User: What is the target, and where does the binder sit?

Reply: It is a MaoC-like domain-containing protein, possibly just one domain of it. The site is mainly helical, with neighbouring loops and strand residues. Structures and outcomes here are all computed, and none is measured in an assay.

User: The target sequence is: MTPTKPRPTTAHIVLDKTFSQADFDAFARLSGDDNPIHVDPDFAAGTRFAKTVAHGALLCSVLRGLVAQIRPAARQIRQDTQYPAPSPVGEPLRFEAETTGETPDGMVIALKVTRLGDGVVTCLGQTEVTA

The starting minibinder is: GIEEKAEELAERIEEIGEEYEDDEEEIKERINELLEEAEKDPELREVVKALRYFVAKGWSPEILAGLLAAAAAQQAQFLARQALQ

Backbone model:
Amino acid sequence: MTPTKPRPTTAHIVLDKTFSQADFDAFARLSGDDNPIHVDPDFAAGTRFAKTVAHGALLCSVLRGLVAQIRPAARQIRQDTQYPAPSPVGEPLRFEAETTGETPDGMVIALKVTRLGDGVVTCLGQTEVTA
Amino acid sequence: GIEEKAEELAERIEEIGEEYEDDEEEIKERINELLEEAEKDPELREVVKALRYFVAKGWSPEILAGLLAAAAAQQAQFLARQALQ
């Protein structure tokens, strides 16, 4: 087998990351979603969030990167995520992906994002991926 | 479509990361070479421009691929809504 890294059968991958406004601006360009809540600090200052916040898709993009460490080249079969709180610019975040079960088609991986400053969960869910 | 092309680009990025997994400089150089070729396709030009920011910041190949997959699906959805205006 040429240079394929063995995948763990159980894993818990953790990544701490803090987004800058430039990160949000770049993702807005990449995704086409330039909603001012993500890219306009003056607009955001007038909202209950007070700061710009990450796209849900940006959080999912980072989480998918962790999933790929567990299952390289896996295809997403289904994903269910909720966003109970915002992920503001400059806030240190903890991203987690953890295997929680196997299915006939692949495996289930739990997904979570937490604000490190106050412990609030900003993304929670799971994904089912192929082997 | 742009979604299919972005998925192919993401797969190539992941392959680079797997092949050179401990050599961050080589990974970055190989991804930049890939992006130079990809930007010749007008459909990918803006995606490539935006992705270069994350490459320069040193985001891992796995995350770069995840950015592409999620963003391409969302961008296709956005373009479809523009056509309804």
């Amino acid at each position: 087998m040429t240079p394929t890294k063995p995948r763990p059968t159980t894993a818990h991958i953790v990544l701490d990351k803090t987004f800058s406004q430039a990160d949000f601006d770049a993702f807005a360009r990449l995704s086409g979603d330039d909603n001012p809540i993500h890219v306009d600090p003056d607009f955001a200052a007038g909202t209950r969030f007070a700061k710009t916040v990450a796209h849900g898709a940006l959080l999912c993009s980072v989480l998918r990167g962790l999933v790929a460490q567990i299952r390289p080249a896996a295809r997403q079969i289904r994903q269910d995520t909720q966003y109970p709180a915002p992920s503001p610019v400059g806030e240190p975040l903890r991203f987690e992906a953890e295997t929680t079960g196997e299915t006939p088609d692949g495996m289930v991986i739990a997904l979570k994002v937490t604000r490190l400053g106050d412990g609030v969960v900003t993304c929670l869910g799971q994904t089912e991926v192929t082997a | 479509g742009i979604e299919e092309k972005a998925e192919e680009l993401a797969e190539r990025i992941e392959e680079i990361g797997e092949e050179y997994e401990d050599d961050e400089e080589e990974i970055k150089e190989r991804i930049n070479e890939l992006l130079e070729e990809a930007e010749k396709d007008p459909e990918l030009r803006e995606v490539v421009k935006a992705l270069r920011y994350f490459v320069a910041k040193g985001w891992s190949p796995e995350i770069l691929a995840g950015l592409l997959a999620a963003a391409a699906a969302q961008q296709a959805q956005f373009l479809a809504r523009q056509a309804l205006q």

The first candidate puts proline in place of the binder's Glu46, alanine in place of Gly66 and isoleucine in place of Ala70. Glu46 has no lasting contact, while the others graze the target around Ser61. What happens?

Reply: Predicted binding is improved, making this the best design so far. Ala66 rests against the target's Ser61 and Arg64, and Ile70 against Cys60 and Ser61; Pro46 stays clear. Fuller nonpolar contact probably helps, though no edit is isolated.

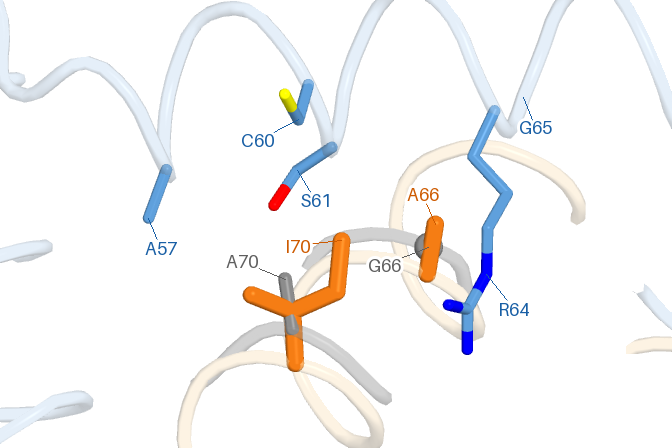
Isoleucine in place of Ala70 and alanine in place of Gly66 near the target's Cys60, Ser61 and Arg64, with old side chains gray, new ones orange and target residues blue. Here and below, any dashes link polar atoms that lie close in one sampled model; the text counts only contacts that most of the models share.

User: Building on that, what about asparagine in place of Tyr53, glutamate in place of Ala66 and phenylalanine in place of Leu68? Tyr53 covers the target's Ala22, Asp23 and Ala26 and hydrogen-bonds to Asp23. Ala66 meets Ser61 and Arg64, and Leu68 has no steady partner.

Reply: These are expected to reduce affinity sharply. Asn53 still bonds to Asp23 but covers less surface, Glu66 forms a salt bridge with Arg64, and Phe68 stays clear. Losing the ring may contribute.

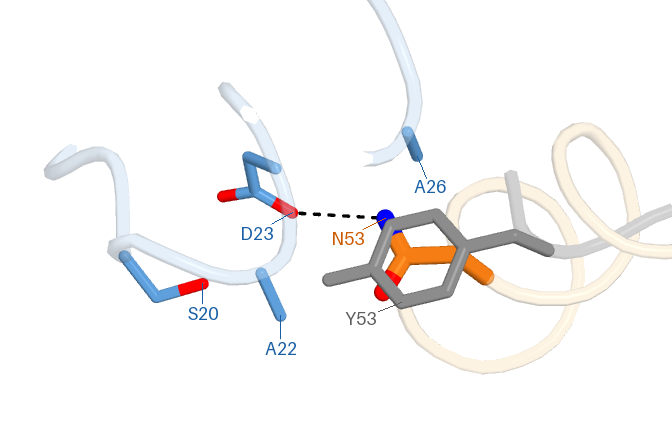
Asparagine in place of Tyr53, near the target's Ala22, Asp23 and Ala26.

User: And leucine in place of Phe54 with asparagine in place of Gln75? Phe54 contacts the target's Ala26 and Phe27; Gln75 touches Ser31 and bonds to Leu30's backbone.

Reply: The pair is expected to hurt. Leu54 loses Phe27, while Asn75 keeps the glutamine's contacts. Responsibility is unclear.

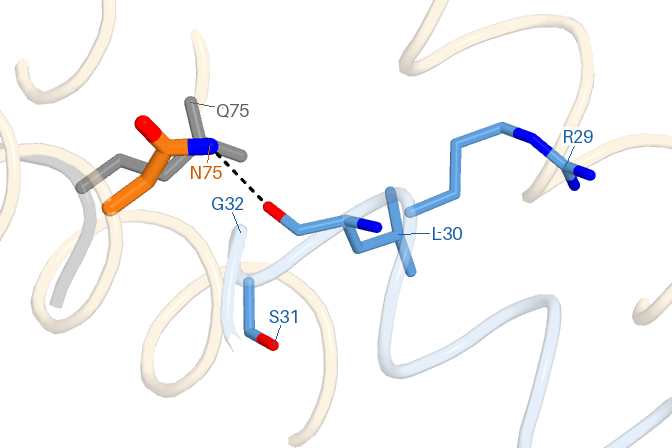
Asparagine in place of Gln75, near the target's Leu30 and Ser31.

User: What of arginine in place of Tyr53 and glutamate in place of Ala66, which face the target's Asp23 and Arg64 respectively?

Reply: Predicted binding is reduced, although both form salt bridges with those partners. Exposed charge pairs may barely repay the cost of shedding water.

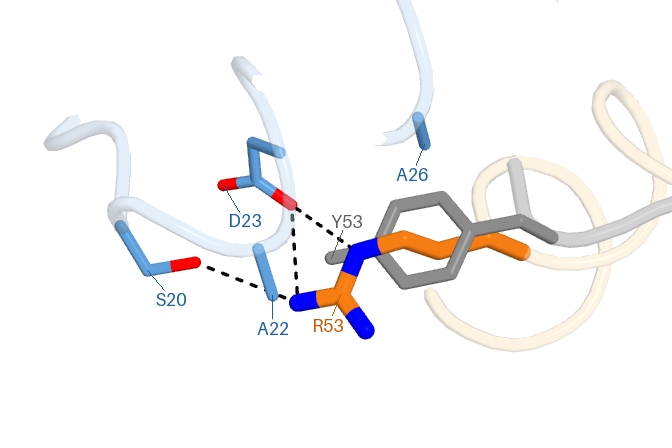
Arginine in place of Tyr53, near the target's Ser20, Asp23 and Ala26.

User: Suppose the only edit is arginine in place of Gln75, which meets the target's Leu30 and Ser31?

Reply: That is expected to enhance affinity, and it is carried forward. Arg75 hydrogen-bonds to the backbone of both Arg29 and Leu30, and its own backbone bonds with Ser31's. Its long, positive side chain probably suits the carbonyls at this helix end.

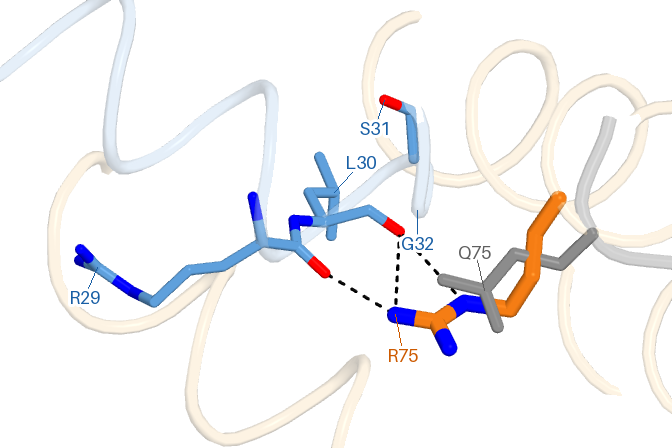
Arginine in place of Gln75, near the target's Arg29, Leu30 and Ser31.

User: Next come valine in place of Glu14, leucine in place of Phe54 and alanine in place of Ile63. Glu14 skims the target's Ala68 and Ala73, Phe54 meets Ala26 and Phe27, and Ile63 meets Val62.

Reply: Predicted binding is greatly reduced. Val14 has no steady contact, and Leu54 and Ala63 only brush the target. Lost hydrophobic contact with Val62 is one possible cause.

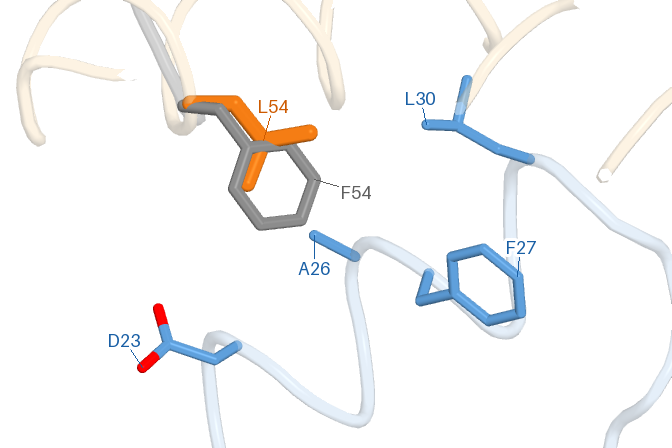
Leucine in place of Phe54, near the target's Ala26, Phe27 and Leu30.

User: How about serine in place of Glu18, tyrosine in place of Ile70 and isoleucine in place of Arg75? Glu18 grazes the target's Thr2 and Pro72, Ile70 touches Ala57, Cys60, Ser61 and Arg64, and Arg75 bonds to the backbone.

Reply: They are expected to hurt badly. Ser18 stays clear, Tyr70 bonds to Gln79 but loses Ala57 and Arg64, and Ile75 cannot supply arginine's hydrogen bonds. Either of the last two edits could explain it.

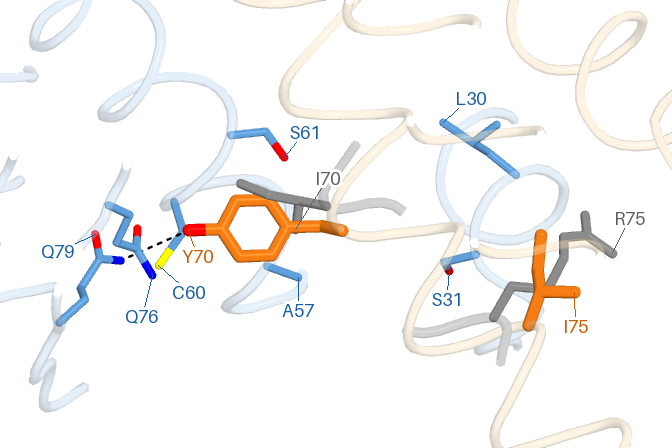
Tyrosine in place of Ile70 and isoleucine in place of Arg75, near the target's Leu30, Ser31, Cys60 and Gln79.

User: And valine in place of Ala69, which has no lasting contact, with isoleucine in place of Gln74, which touches the target's Ser31?

Reply: This candidate is expected to help and becomes the best design so far. Ile74 adds contact with Phe27, and the binder's Leu67 gains the target's Leu30. Val69 stays clear, so better hydrophobic coverage by Ile74 is the likelier, though unproven, reason.

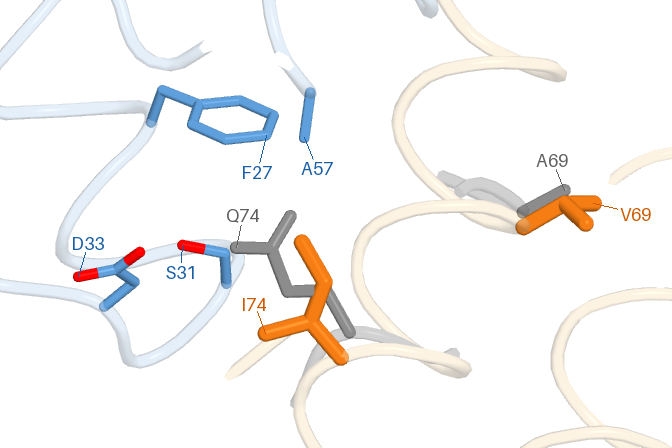
Isoleucine in place of Gln74 and valine in place of Ala69, with the target's Phe27 and Ser31.

User: What about aspartate in place of Ala66, beside the target's Ser61 and Arg64, and tyrosine in place of Phe78, which lies against Gly32 and Asp33?

Reply: Predicted binding is reduced. Asp66 pairs with Arg64 and bonds to Gly65's backbone, but Tyr78 loses the loop. Either the charge or that lost contact may be costly.

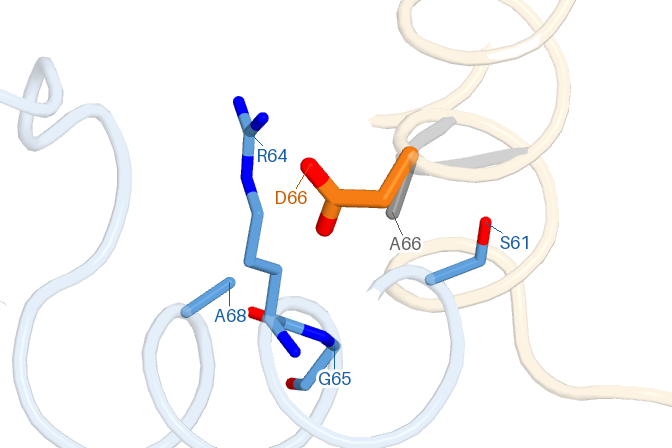
Aspartate in place of Ala66, near the target's Ser61, Arg64 and Gly65.

User: What does tyrosine in place of Phe54 do alone, where the ring meets the target's Ala26 and Phe27?

Reply: Predicted binding is essentially unchanged, so Phe54 stays. Tyr54 keeps those contacts and adds hydrogen bonds to the backbone of Asp23 and Phe27, which may merely replace bonds to water.

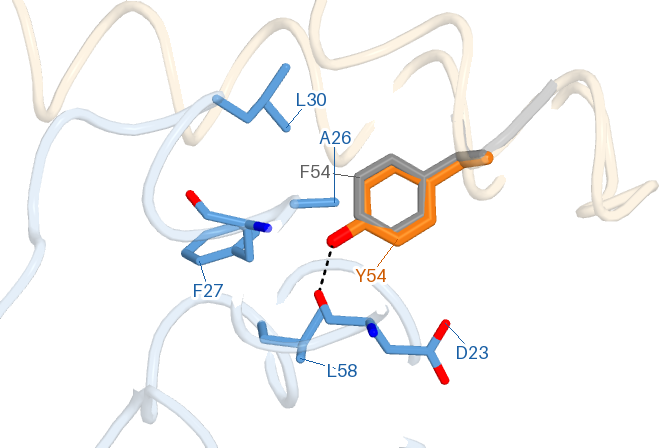
Tyrosine in place of Phe54, near the target's Asp23, Ala26 and Phe27.

User: Another candidate has asparagine in place of Tyr53, tyrosine in place of Trp59 and threonine in place of Ile63. Tyr53 bonds to the target's Asp23, Trp59 spans Lys17, Phe19 and Leu58, and Ile63 touches Val62.

Reply: A large drop in affinity is expected. Asn53 makes only glancing contact, Tyr59 bonds to Asp23 but loses Phe19 and Leu58, and Thr63 keeps Val62. Reduced aromatic coverage is a plausible cause.

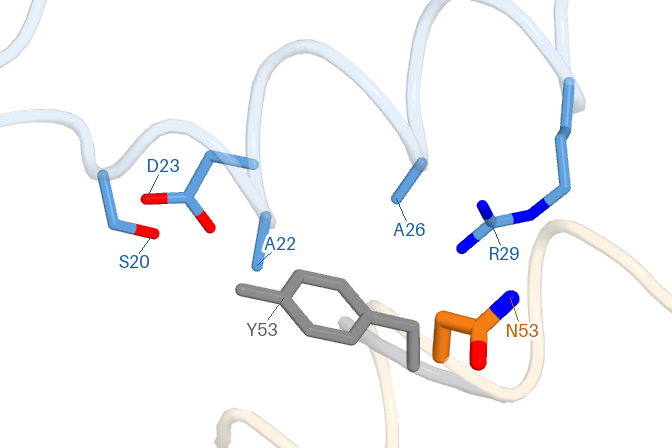
Asparagine in place of Tyr53, near the target's Asp23, Ala26 and Arg29.

User: And phenylalanine in place of Glu14, which skims the target's Ala68 and Ala73, with lysine in place of Ala71, which sits against Leu30 and Ser31?

Reply: Predicted binding is much reduced. Phe14 reaches Pro72, and Lys71 bonds to Leu30's backbone but loses Ser31. The binder's Leu51, Ile74 and Arg75 also lose contacts, suggesting lysine fits poorly here.

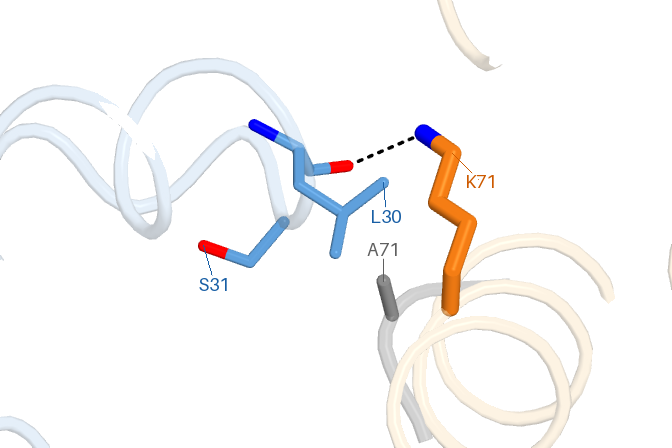
Lysine in place of Ala71, near the target's Leu30 and Ser31.

User: What if asparagine goes in place of Phe54, the ring against the target's Ala26 and Phe27?

Reply: Little change in affinity is expected, and the edit is not kept. Asn54 only brushes Ala26, while the binder's Trp59 gains the target's Asp23. The ring appears dispensable, which the contacts do not readily explain.

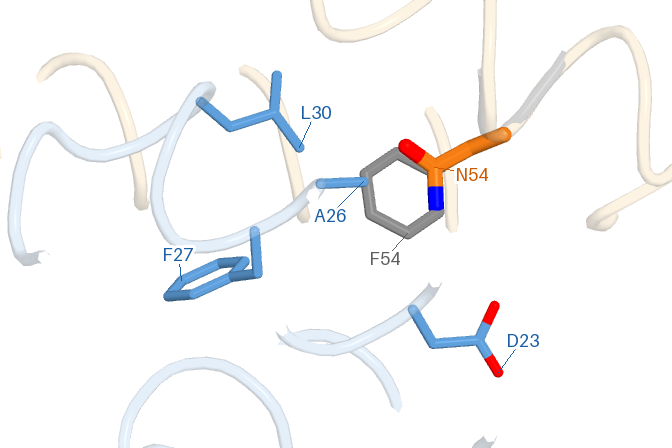
Asparagine in place of Phe54, near the target's Ala26 and Phe27.

User: How about aspartate in place of Ala71, glycine in place of Arg75 and leucine in place of Phe78? Together the old residues cover the target from Arg29 to Asp33.

Reply: These are expected to reduce affinity greatly. Asp71 keeps only Leu30, and Gly75 and Leu78 lose steady contact. The binder probably loses its grip on this helix end and loop.

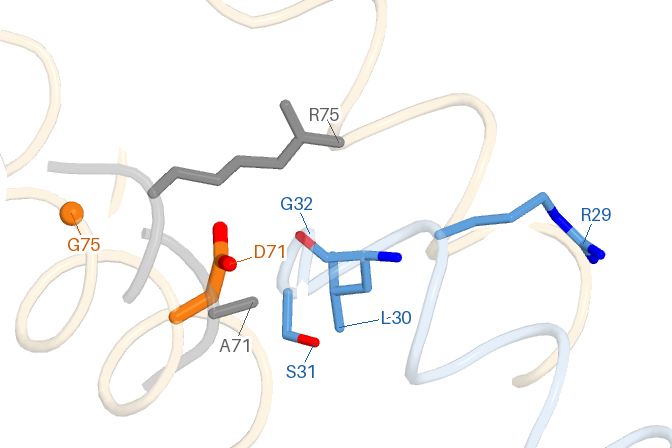
Aspartate in place of Ala71 and glycine in place of Arg75, near the target's Arg29, Leu30 and Ser31.

User: And histidine in place of Glu62, which touches the target's Gly65, Ala68 and Gln69?

Reply: Predicted binding is about the same, so Glu62 stays. His62 meets the same residues, suggesting that the negative charge is unnecessary.

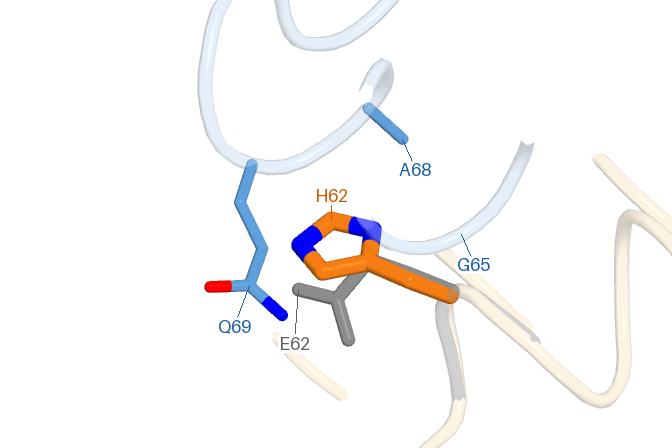
Histidine in place of Glu62, near the target's Gly65, Ala68 and Gln69.

User: What about glutamate in place of Ala50, against the target's Arg29 and Leu30, with lysine in place of Tyr53, against Ala22, Asp23 and Ala26?

Reply: The combination is expected to hurt. Glu50 keeps the alanine's contacts, but Lys53 loses the tyrosine's and lies near the positive Arg29. Repulsion and lost coverage may both contribute.

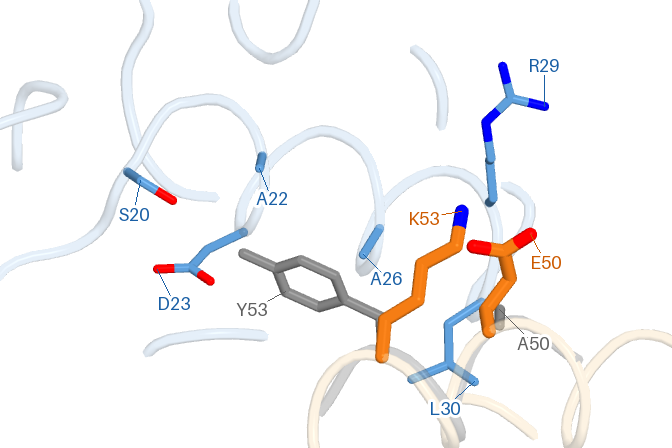
Lysine in place of Tyr53 and glutamate in place of Ala50, near the target's Asp23, Arg29 and Leu30.

User: Which design is best overall?

Reply: The one carrying Pro46, Ala66, Val69, Ile70, Ile74 and Arg75. Its predicted binding is greatly improved over the start, with a confidently modelled interface.

Its sequence is: GIEEKAEELAERIEEIGEEYEDDEEEIKERINELLEEAEKDPELRPVVKALRYFVAKGWSPEILAALLVIAAAIRAQFLARQALQ

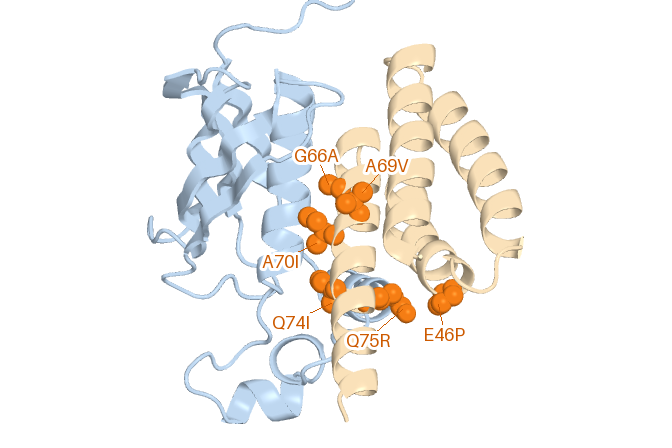
The final complex, with the target pale blue, the binder pale orange and side chains that differ from the start as orange spheres.

User: What does this target want from a binder?

Reply: The predictions favor nonpolar coverage from the binder's third and fourth helices. Its Val47, Ala50, Leu51, Leu67 and Ala71 surround the target's Leu30, while isoleucines at binder positions 63, 70 and 74 meet Val62, Cys60 and Phe27 respectively. Aromatic Tyr53, Trp59 and Phe78 cover the target's Asp23, Phe19 and Gly32 regions. Arginine at binder position 75, bonding to the target's backbone, has the clearest individual support, while positions 54 and 62 tolerate the substitutions tried alone.

The predictions favor keeping alanine at binder positions 66 and 71, avoiding acids at 66 and charges at 71, and not trading aromatic coverage for salt bridges. Those cautions come from combined edits, so each is tentative.